The target is a DUF559 domain-containing protein from Asticcacaulis: MRPQIKLPLARKLRREMTPPEVMIWSRLKGAPNSELRFRRQHPVGPYVLDFYCAKARLAIEIDGQIHGLAVVAHKDEQRDTWLRSQGIDVIRINAADVMADADAVAGIIWDSASARLQR

The starting binder is a 121-residue nanobody: QVQLQESGGGLVQAGGSLRLSCTYSGQTFNINILGWFRQAPGKERETVATILVAGGRTQYADAVKGRFTISRDNAKDTVYLEMNSLKPEDTAVYYCASGRTISFSGDYDNWGQGTQVTVSS

Modelled complex:
Amino acid sequence: MRPQIKLPLARKLRREMTPPEVMIWSRLKGAPNSELRFRRQHPVGPYVLDFYCAKARLAIEIDGQIHGLAVVAHKDEQRDTWLRSQGIDVIRINAADVMADADAVAGIIWDSASARLQR
Amino acid sequence: QVQLQESGGGLVQAGGSLRLSCTYSGQTFNINILGWFRQAPGKERETVATILVAGGRTQYADAVKGRFTISRDNAKDTVYLEMNSLKPEDTAVYYCASGRTISFSGDYDNWGQGTQVTVSS
Repeated sequence: MRPQIKLPLARKLRREMTPPEVMIWSRLKGAPNSELRFRRQHPVGPYVLDFYCAKARLAIEIDGQIHGLAVVAHKDEQRDTWLRSQGIDVIRINAADVMADADAVAGIIWDSASARLQR
Repeated sequence: QVQLQESGGGLVQAGGSLRLSCTYSGQTFNINILGWFRQAPGKERETVATILVAGGRTQYADAVKGRFTISRDNAKDTVYLEMNSLKPEDTAVYYCASGRTISFSGDYDNWGQGTQVTVSS
């Protein structure tokens, strides 16, 4: 007997959000207009983006740790290079800054997205 | 690789003013945030002020709010720190830095060599 595949669960294989991601999402989901609307856990090619604004072509990644480990930096560079080849800019934000002041971080994200719409 | 060069440091009396400049060059297209940091002898390096490349949003350490102003001249690839009402506790080596990750904490990718600011009483 082959196991039966439950399609709805498979399509929900997005990981659960971390606490800083939950905090920032609560600010982003109330977009002031449709051009600044973010989607969470947005799949693109081989990657899943933490938050993505399609009109700004901007991905926001909440980085849980920022350190000089070569393996981590190399993987981030590969991801960013591929995303840039697709016309998508990536901004990484320190998770500790979100935990310290999520409202300030949300302002940063709004400013960044708005600036890209004004090209 | 981004290269950063600070200038404008020096000796000033308490209550005085200085303007620091930092020029950046190289692979500047990856810069998302610029910042000024400082380190006094025997103390940890601390954030003074930051500015986003996109939109120009600024943030300041509480100790310098209302006295220091960070600004950027896009045409000259230069970031400034205007320091007014200087105090002896502002004495430090001041560093300019650039980062891809937006952070107030000082986890930045490229750093200048630093410029000494000394405030005498």

Residues are numbered sequentially along each chain, not by an antibody scheme. All structures and binding effects here are computed, and none is an experimental finding.

The site combines a target strand, V90 to N94, with a helical face running from A104 to R116. In the starting binder's CDR3, I102 forms backbone hydrogen bonds with target R92 and N94 and rests its side chain against I91 and I108. Its neighbours T101 and S103 lie along the same strand, and both S103 and the F104 backbone hydrogen-bond to target D97. From CDR2, L52 meets target I108, while R57 forms a salt bridge with target D111. In CDR1, F29 and N30 reach target R84. Each variant is compared with the baseline, the best design so far.

The bottom line on A54S, in CDR2, is that predicted binding is essentially unaffected. The alanine grazes target S112 and R116, and the serine grazes S112 and A115. The added hydroxyl finds no steady partner, and the starting design remains the baseline.

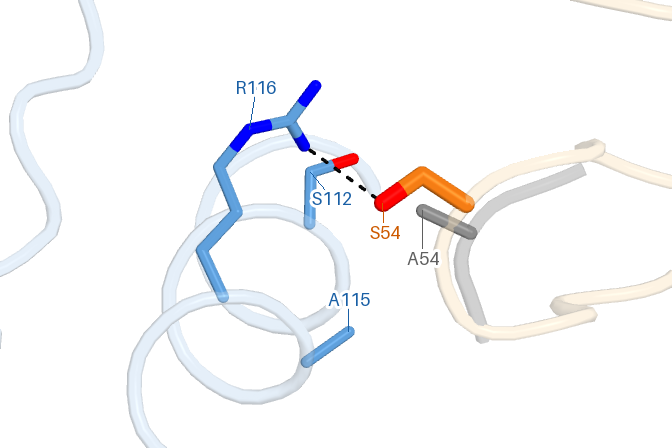
Binder A54S, with the old side chain in gray, the new one in orange, and target S112, A115 and R116 in blue. Only one of the repeated predictions is pictured each time, with dashes for its possible hydrogen bonds; the text counts only contacts that most of the models share.

I102M is predicted to be unfavorable for binding. Isoleucine sits against target I91 and I108 while its backbone pairs with the strand, whereas methionine cannot be placed reliably. Both are hydrophobic, so the loss may come from exchanging a compact, branched side chain for a long, flexible one.

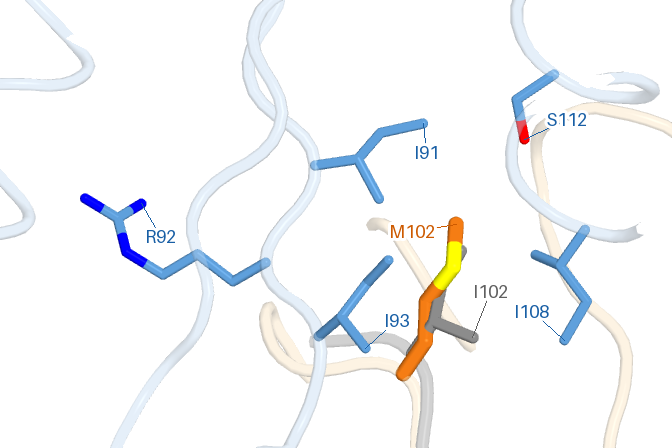
Binder I102M with target I91, R92, I93 and I108.

Grafting I102K onto the baseline greatly loosens its modelled grip on the target. The lysine has no dependable position to inspect, but putting a charge among the target's isoleucines, close to the positive R92, is likely to be costly. I102 stays.

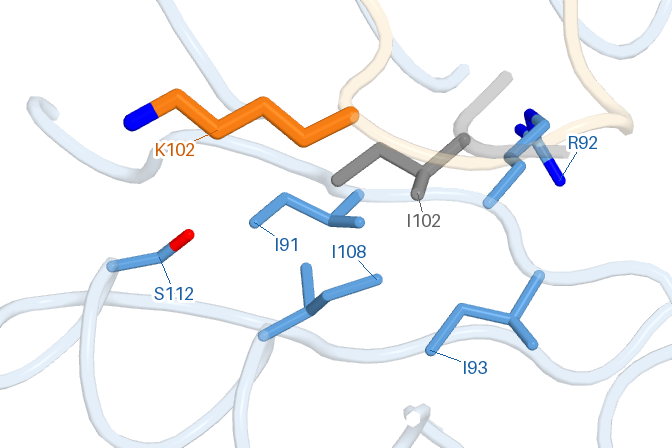
Binder I102K with target I91, R92, I93 and I108.

L52F is expected to make the nanobody a tighter binder than the baseline. Leucine and phenylalanine both lean on target I108, so no new partner accounts for the gain. The ring may simply fit this hydrophobic spot on the helix better. F52 joins the baseline.

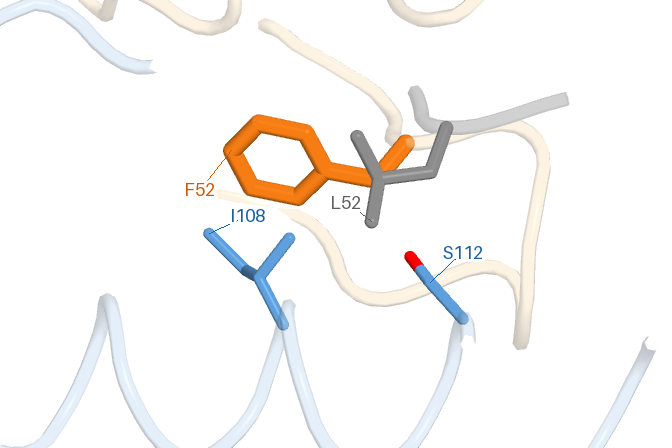
Binder L52F beside target I108 and S112.

The binder bearing N32L/F52D falls far short of the baseline in the predictions. Beforehand, N32 in CDR1 skims target V90 and I91, and F52 covers target I108; neither replacement settles into a clear position. A carboxylate is a plausible mismatch for I108, although the two substitutions cannot be judged separately. Both are dropped.

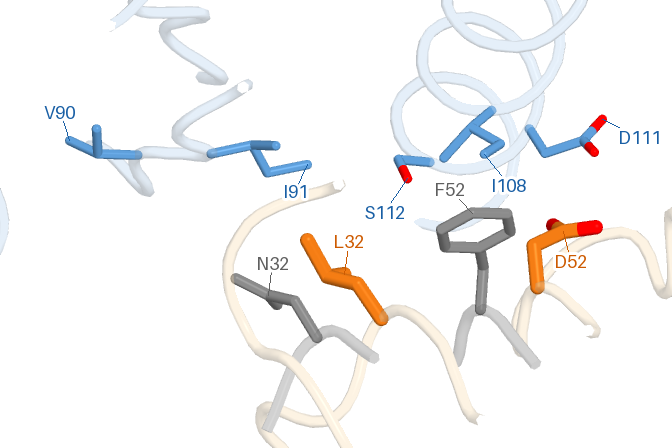
Binder N32L/F52D with target V90, I91, I108 and D111.

For I102M, now made alongside F52, the verdict is much poorer predicted binding. In this baseline the isoleucine touches target I93 as well as I91 and I108, and methionine again has no well-defined placement. Losses in both backgrounds suggest that hydrophobicity alone is not enough here.

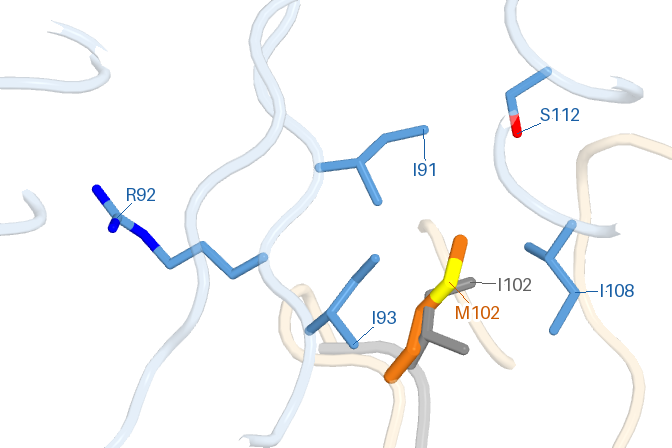
Binder I102M in the F52 background, with target I91, I93 and I108.

S103R is computed to be favorable for binding. Serine lies against target N94 and hydrogen-bonds to D97, while arginine keeps only the N94 contact. The contacts therefore do not explain the gain. A longer-range attraction to the acidic D97 is conceivable, but no salt bridge appears. R103 is carried forward.

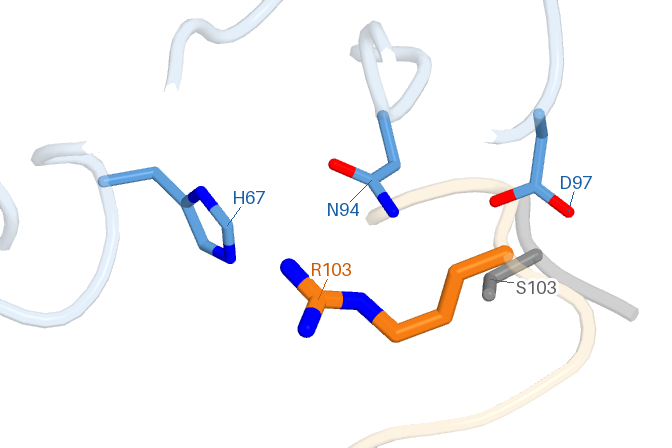
Binder S103R with target H67, N94 and D97.

Adding I102L/R103Q to the baseline sharply weakens its predicted hold. Leucine keeps the contacts with target I91 and I93 and also reaches I108, and glutamine gains a hydrogen bond to target N94. However, the backbone bond between binder position 102 and N94 disappears, leaving the one to R92. Extra side-chain contacts may be poor compensation for frayed strand pairing, though either substitution could be responsible. Neither is kept.

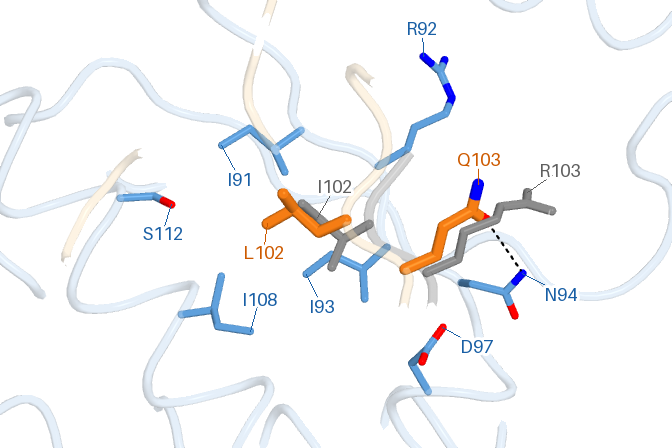
Binder I102L/R103Q with target I91, R92, I93, N94 and I108.

R57M is expected to give a far looser binder than the baseline. Arginine stretches across target G107 and I108 and ends in a salt bridge with D111. Methionine can mimic the nonpolar stem but not the charged tip, and its position is uncertain in the model. The missing charge pair is the likeliest explanation, and R57 is retained.

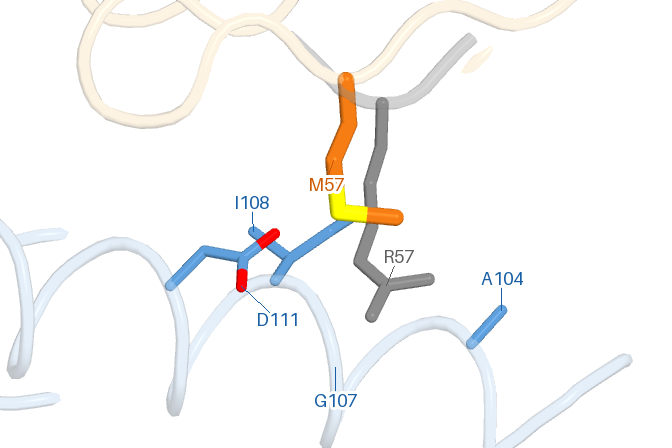
Binder R57M with target A104, G107, I108 and D111.

The variant carrying N30W/I102V is predicted to underperform the baseline. Tryptophan trades the hydrogen bond from N30 to target R84 for simple contact with that residue. Valine preserves the backbone bonds to target R92 and N94 and still meets I93, but, being one carbon smaller, no longer reaches I91. Either loss could matter, and the pair is set aside.

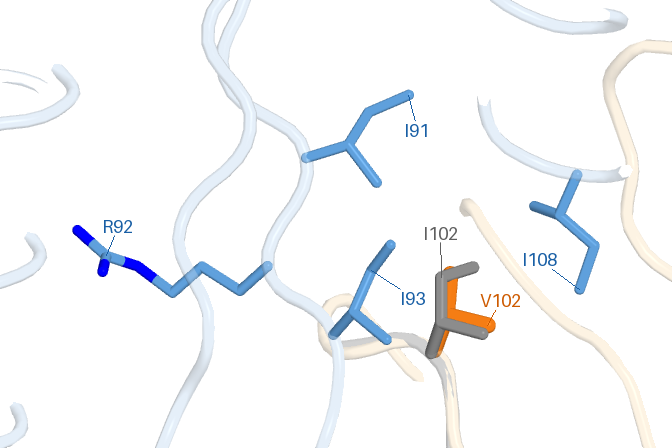
The binder's I102V substitution with target I91, R92, I93 and I108.

The bottom line on R57S is much poorer computed binding. Serine is too short to span target G107 and I108, and only brushes D111 where arginine forms a salt bridge. With both a long nonpolar residue and a small polar one faring badly, position 57 appears to need reach and positive charge together.

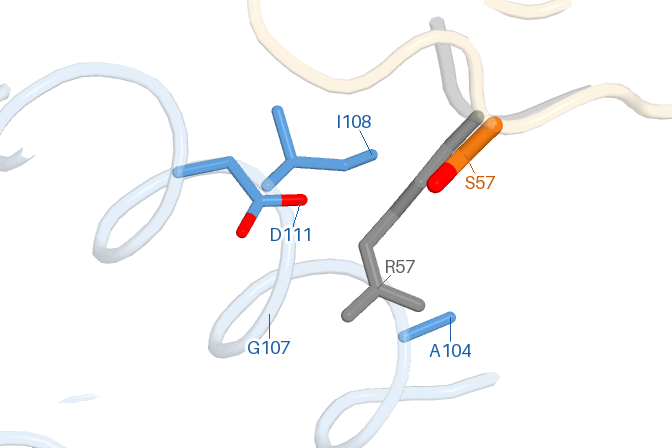
Binder R57S with target A104, G107, I108 and D111.

A54D/R100Q is favorable for predicted binding. In the baseline, A54 simply rests against target S112. Aspartate hydrogen-bonds to that serine, contacts A115 and forms a salt bridge with R116, while binder R57 gains a hydrogen bond to the backbone of target G107. In CDR3, R100 has only glancing contact with target E77, D80 and R92, and glutamine retains just a light touch on R92. The new polar bonds point toward D54 as the main contributor, but this variant does not isolate it. Both substitutions enter the baseline.

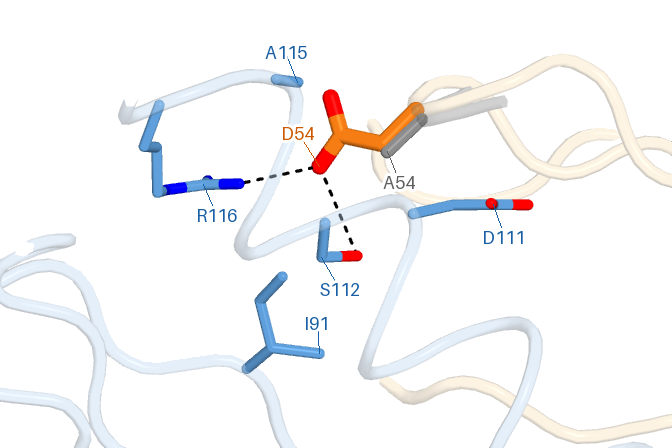
The binder's A54D substitution with target D111, S112, A115 and R116.

Grafting D54L onto this baseline greatly loosens its predicted grip. Leucine is similar to aspartate in shape and still contacts target S112, A115 and R116, but it forms neither the hydrogen bond nor the salt bridge. This suggests that the value of D54 lies in its carboxylate more than in the space it fills.

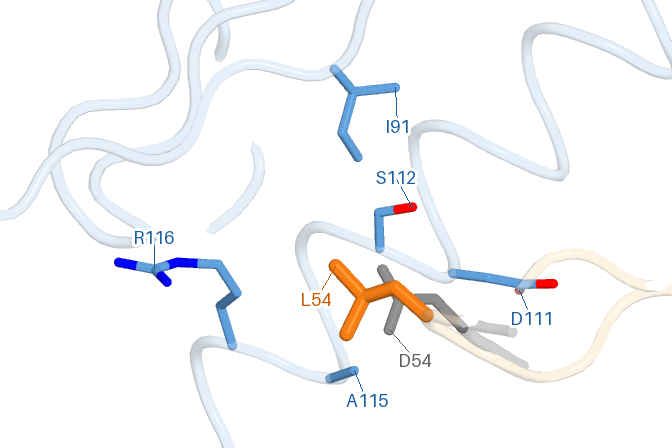
Binder D54L with target S112, A115 and R116.

D54N/R57F makes the nanobody a much looser binder in the model. Uncharged asparagine loses the bridge to target R116 and has only faint contact with D111 and S112. Phenylalanine lies against target A104 and I108, giving up arginine's bonds to D111 and the G107 backbone. Removing the charge pairing along the helix probably explains the drop, although each substitution's share is unknown. D54 and R57 stay.

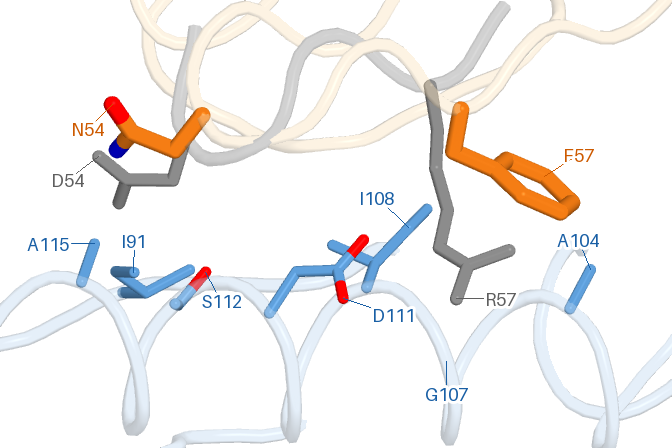
Binder D54N/R57F with target A104, G107, I108, D111 and S112.

The binder bearing R103S, a return to the starting residue, is predicted to perform like the baseline. Both side chains sit against target N94. Arginine's earlier advantage is not evident in this background, and the contacts do not show why. A substitution's benefit can depend on the rest of the sequence. With nothing gained by reverting, R103 remains.

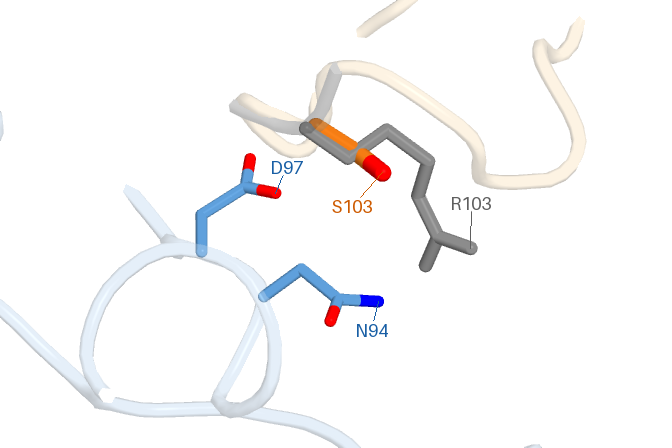
Binder R103S beside target N94 and D97.

For I102P/R103I, the result is far poorer predicted binding. Position 102 loses its backbone bonds to target R92 and N94 and its contacts with I93 and I108, and is left grazing D97. Binder residue 103 shifts from target N94 to D97, which binder F104 now also leans against. Proline lacks the backbone NH used in strand pairing, making it the natural suspect, though it is not tested alone. The baseline is unchanged.

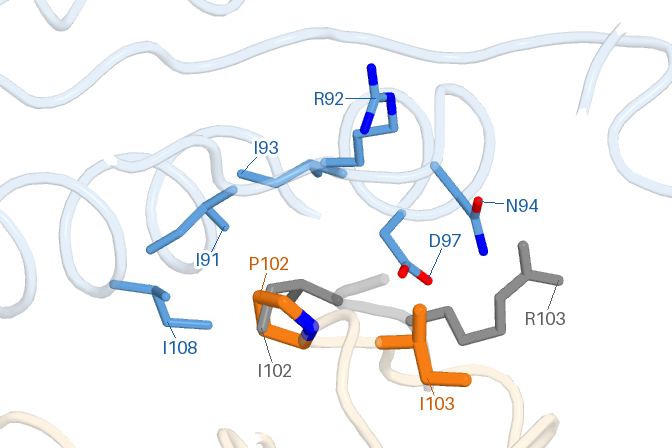
Binder I102P/R103I with target R92, I93, N94, D97 and I108.

F52I is predicted to be favorable for binding. Isoleucine meets target I108 just as phenylalanine does, and binder R57 loses its hydrogen bond to the target G107 backbone, so the contacts offer no clear reason for the gain. Because phenylalanine earlier improves on leucine, which is the same size as isoleucine, shape seems more relevant than bulk. Branching close to the backbone may suit this spot. I52 is carried forward.

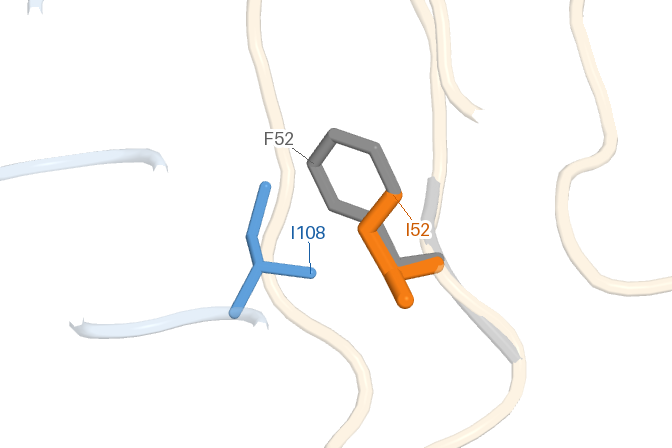
Binder F52I beside target I108.

Introducing R103L into the baseline loosens its computed grip. Leucine still contacts target N94, but neighbouring binder T101 no longer does. Since serine and arginine are both accommodated at 103, a nonpolar side chain may suit the polar surroundings less well, or may shift the loop. R103 is kept.

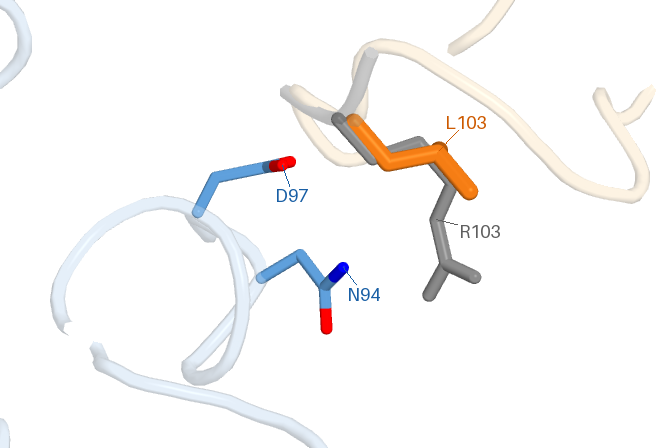
Binder R103L beside target N94 and D97.

F29Y is expected to leave binding neither tighter nor looser than in the baseline. Although F29 touches target R84 in the starting design, it has no persistent target contact in this baseline, and neither does tyrosine. The extra hydroxyl apparently has nothing to engage, and F29 stays.

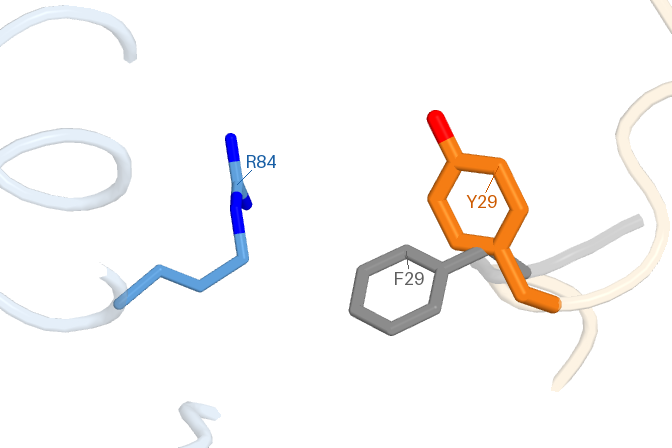
Binder F29Y with target R84.

The best design overall carries L52I/A54D/R100Q/S103R relative to the start, and is predicted to bind far better, with a confidently modelled interface: QVQLQESGGGLVQAGGSLRLSCTYSGQTFNINILGWFRQAPGKERETVATIIVDGGRTQYADAVKGRFTISRDNAKDTVYLEMNSLKPEDTAVYYCASGQTIRFSGDYDNWGQGTQVTVSS

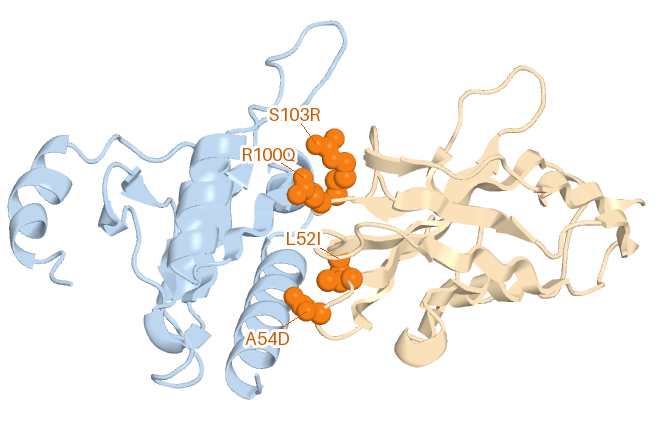
The final complex, with the target in pale blue, the binder in pale orange, and side chains that differ from the start as orange spheres.

The predictions favor a binder that pairs with the target's strand and complements the charges on its helix. In CDR3, that means isoleucine at 102, with its backbone bonded to target R92 and N94 and its side chain among I91, I93 and I108. Binder T101 supports it along the strand, and the F104 backbone bonds to target D97. Position 103 does better with arginine than with leucine, and serine can match arginine in some backgrounds. In CDR2, the predictions favor a hydrophobic residue at 52 against target I108, with isoleucine the best of those tried, together with aspartate at 54 facing target R116 and arginine at 57 facing target D111.

The changes to avoid are those that remove the charge at binder 54 or 57, or replace I102 with a flexible or charged side chain. Leucine, valine or proline at 102 and aspartate at 52 also look unfavorable, though each appears only alongside another substitution. Binder positions 29 and 100 have little direct contact with the target, so the modelled interface rests mainly on strand pairing, a close hydrophobic fit and the salt bridges beside it.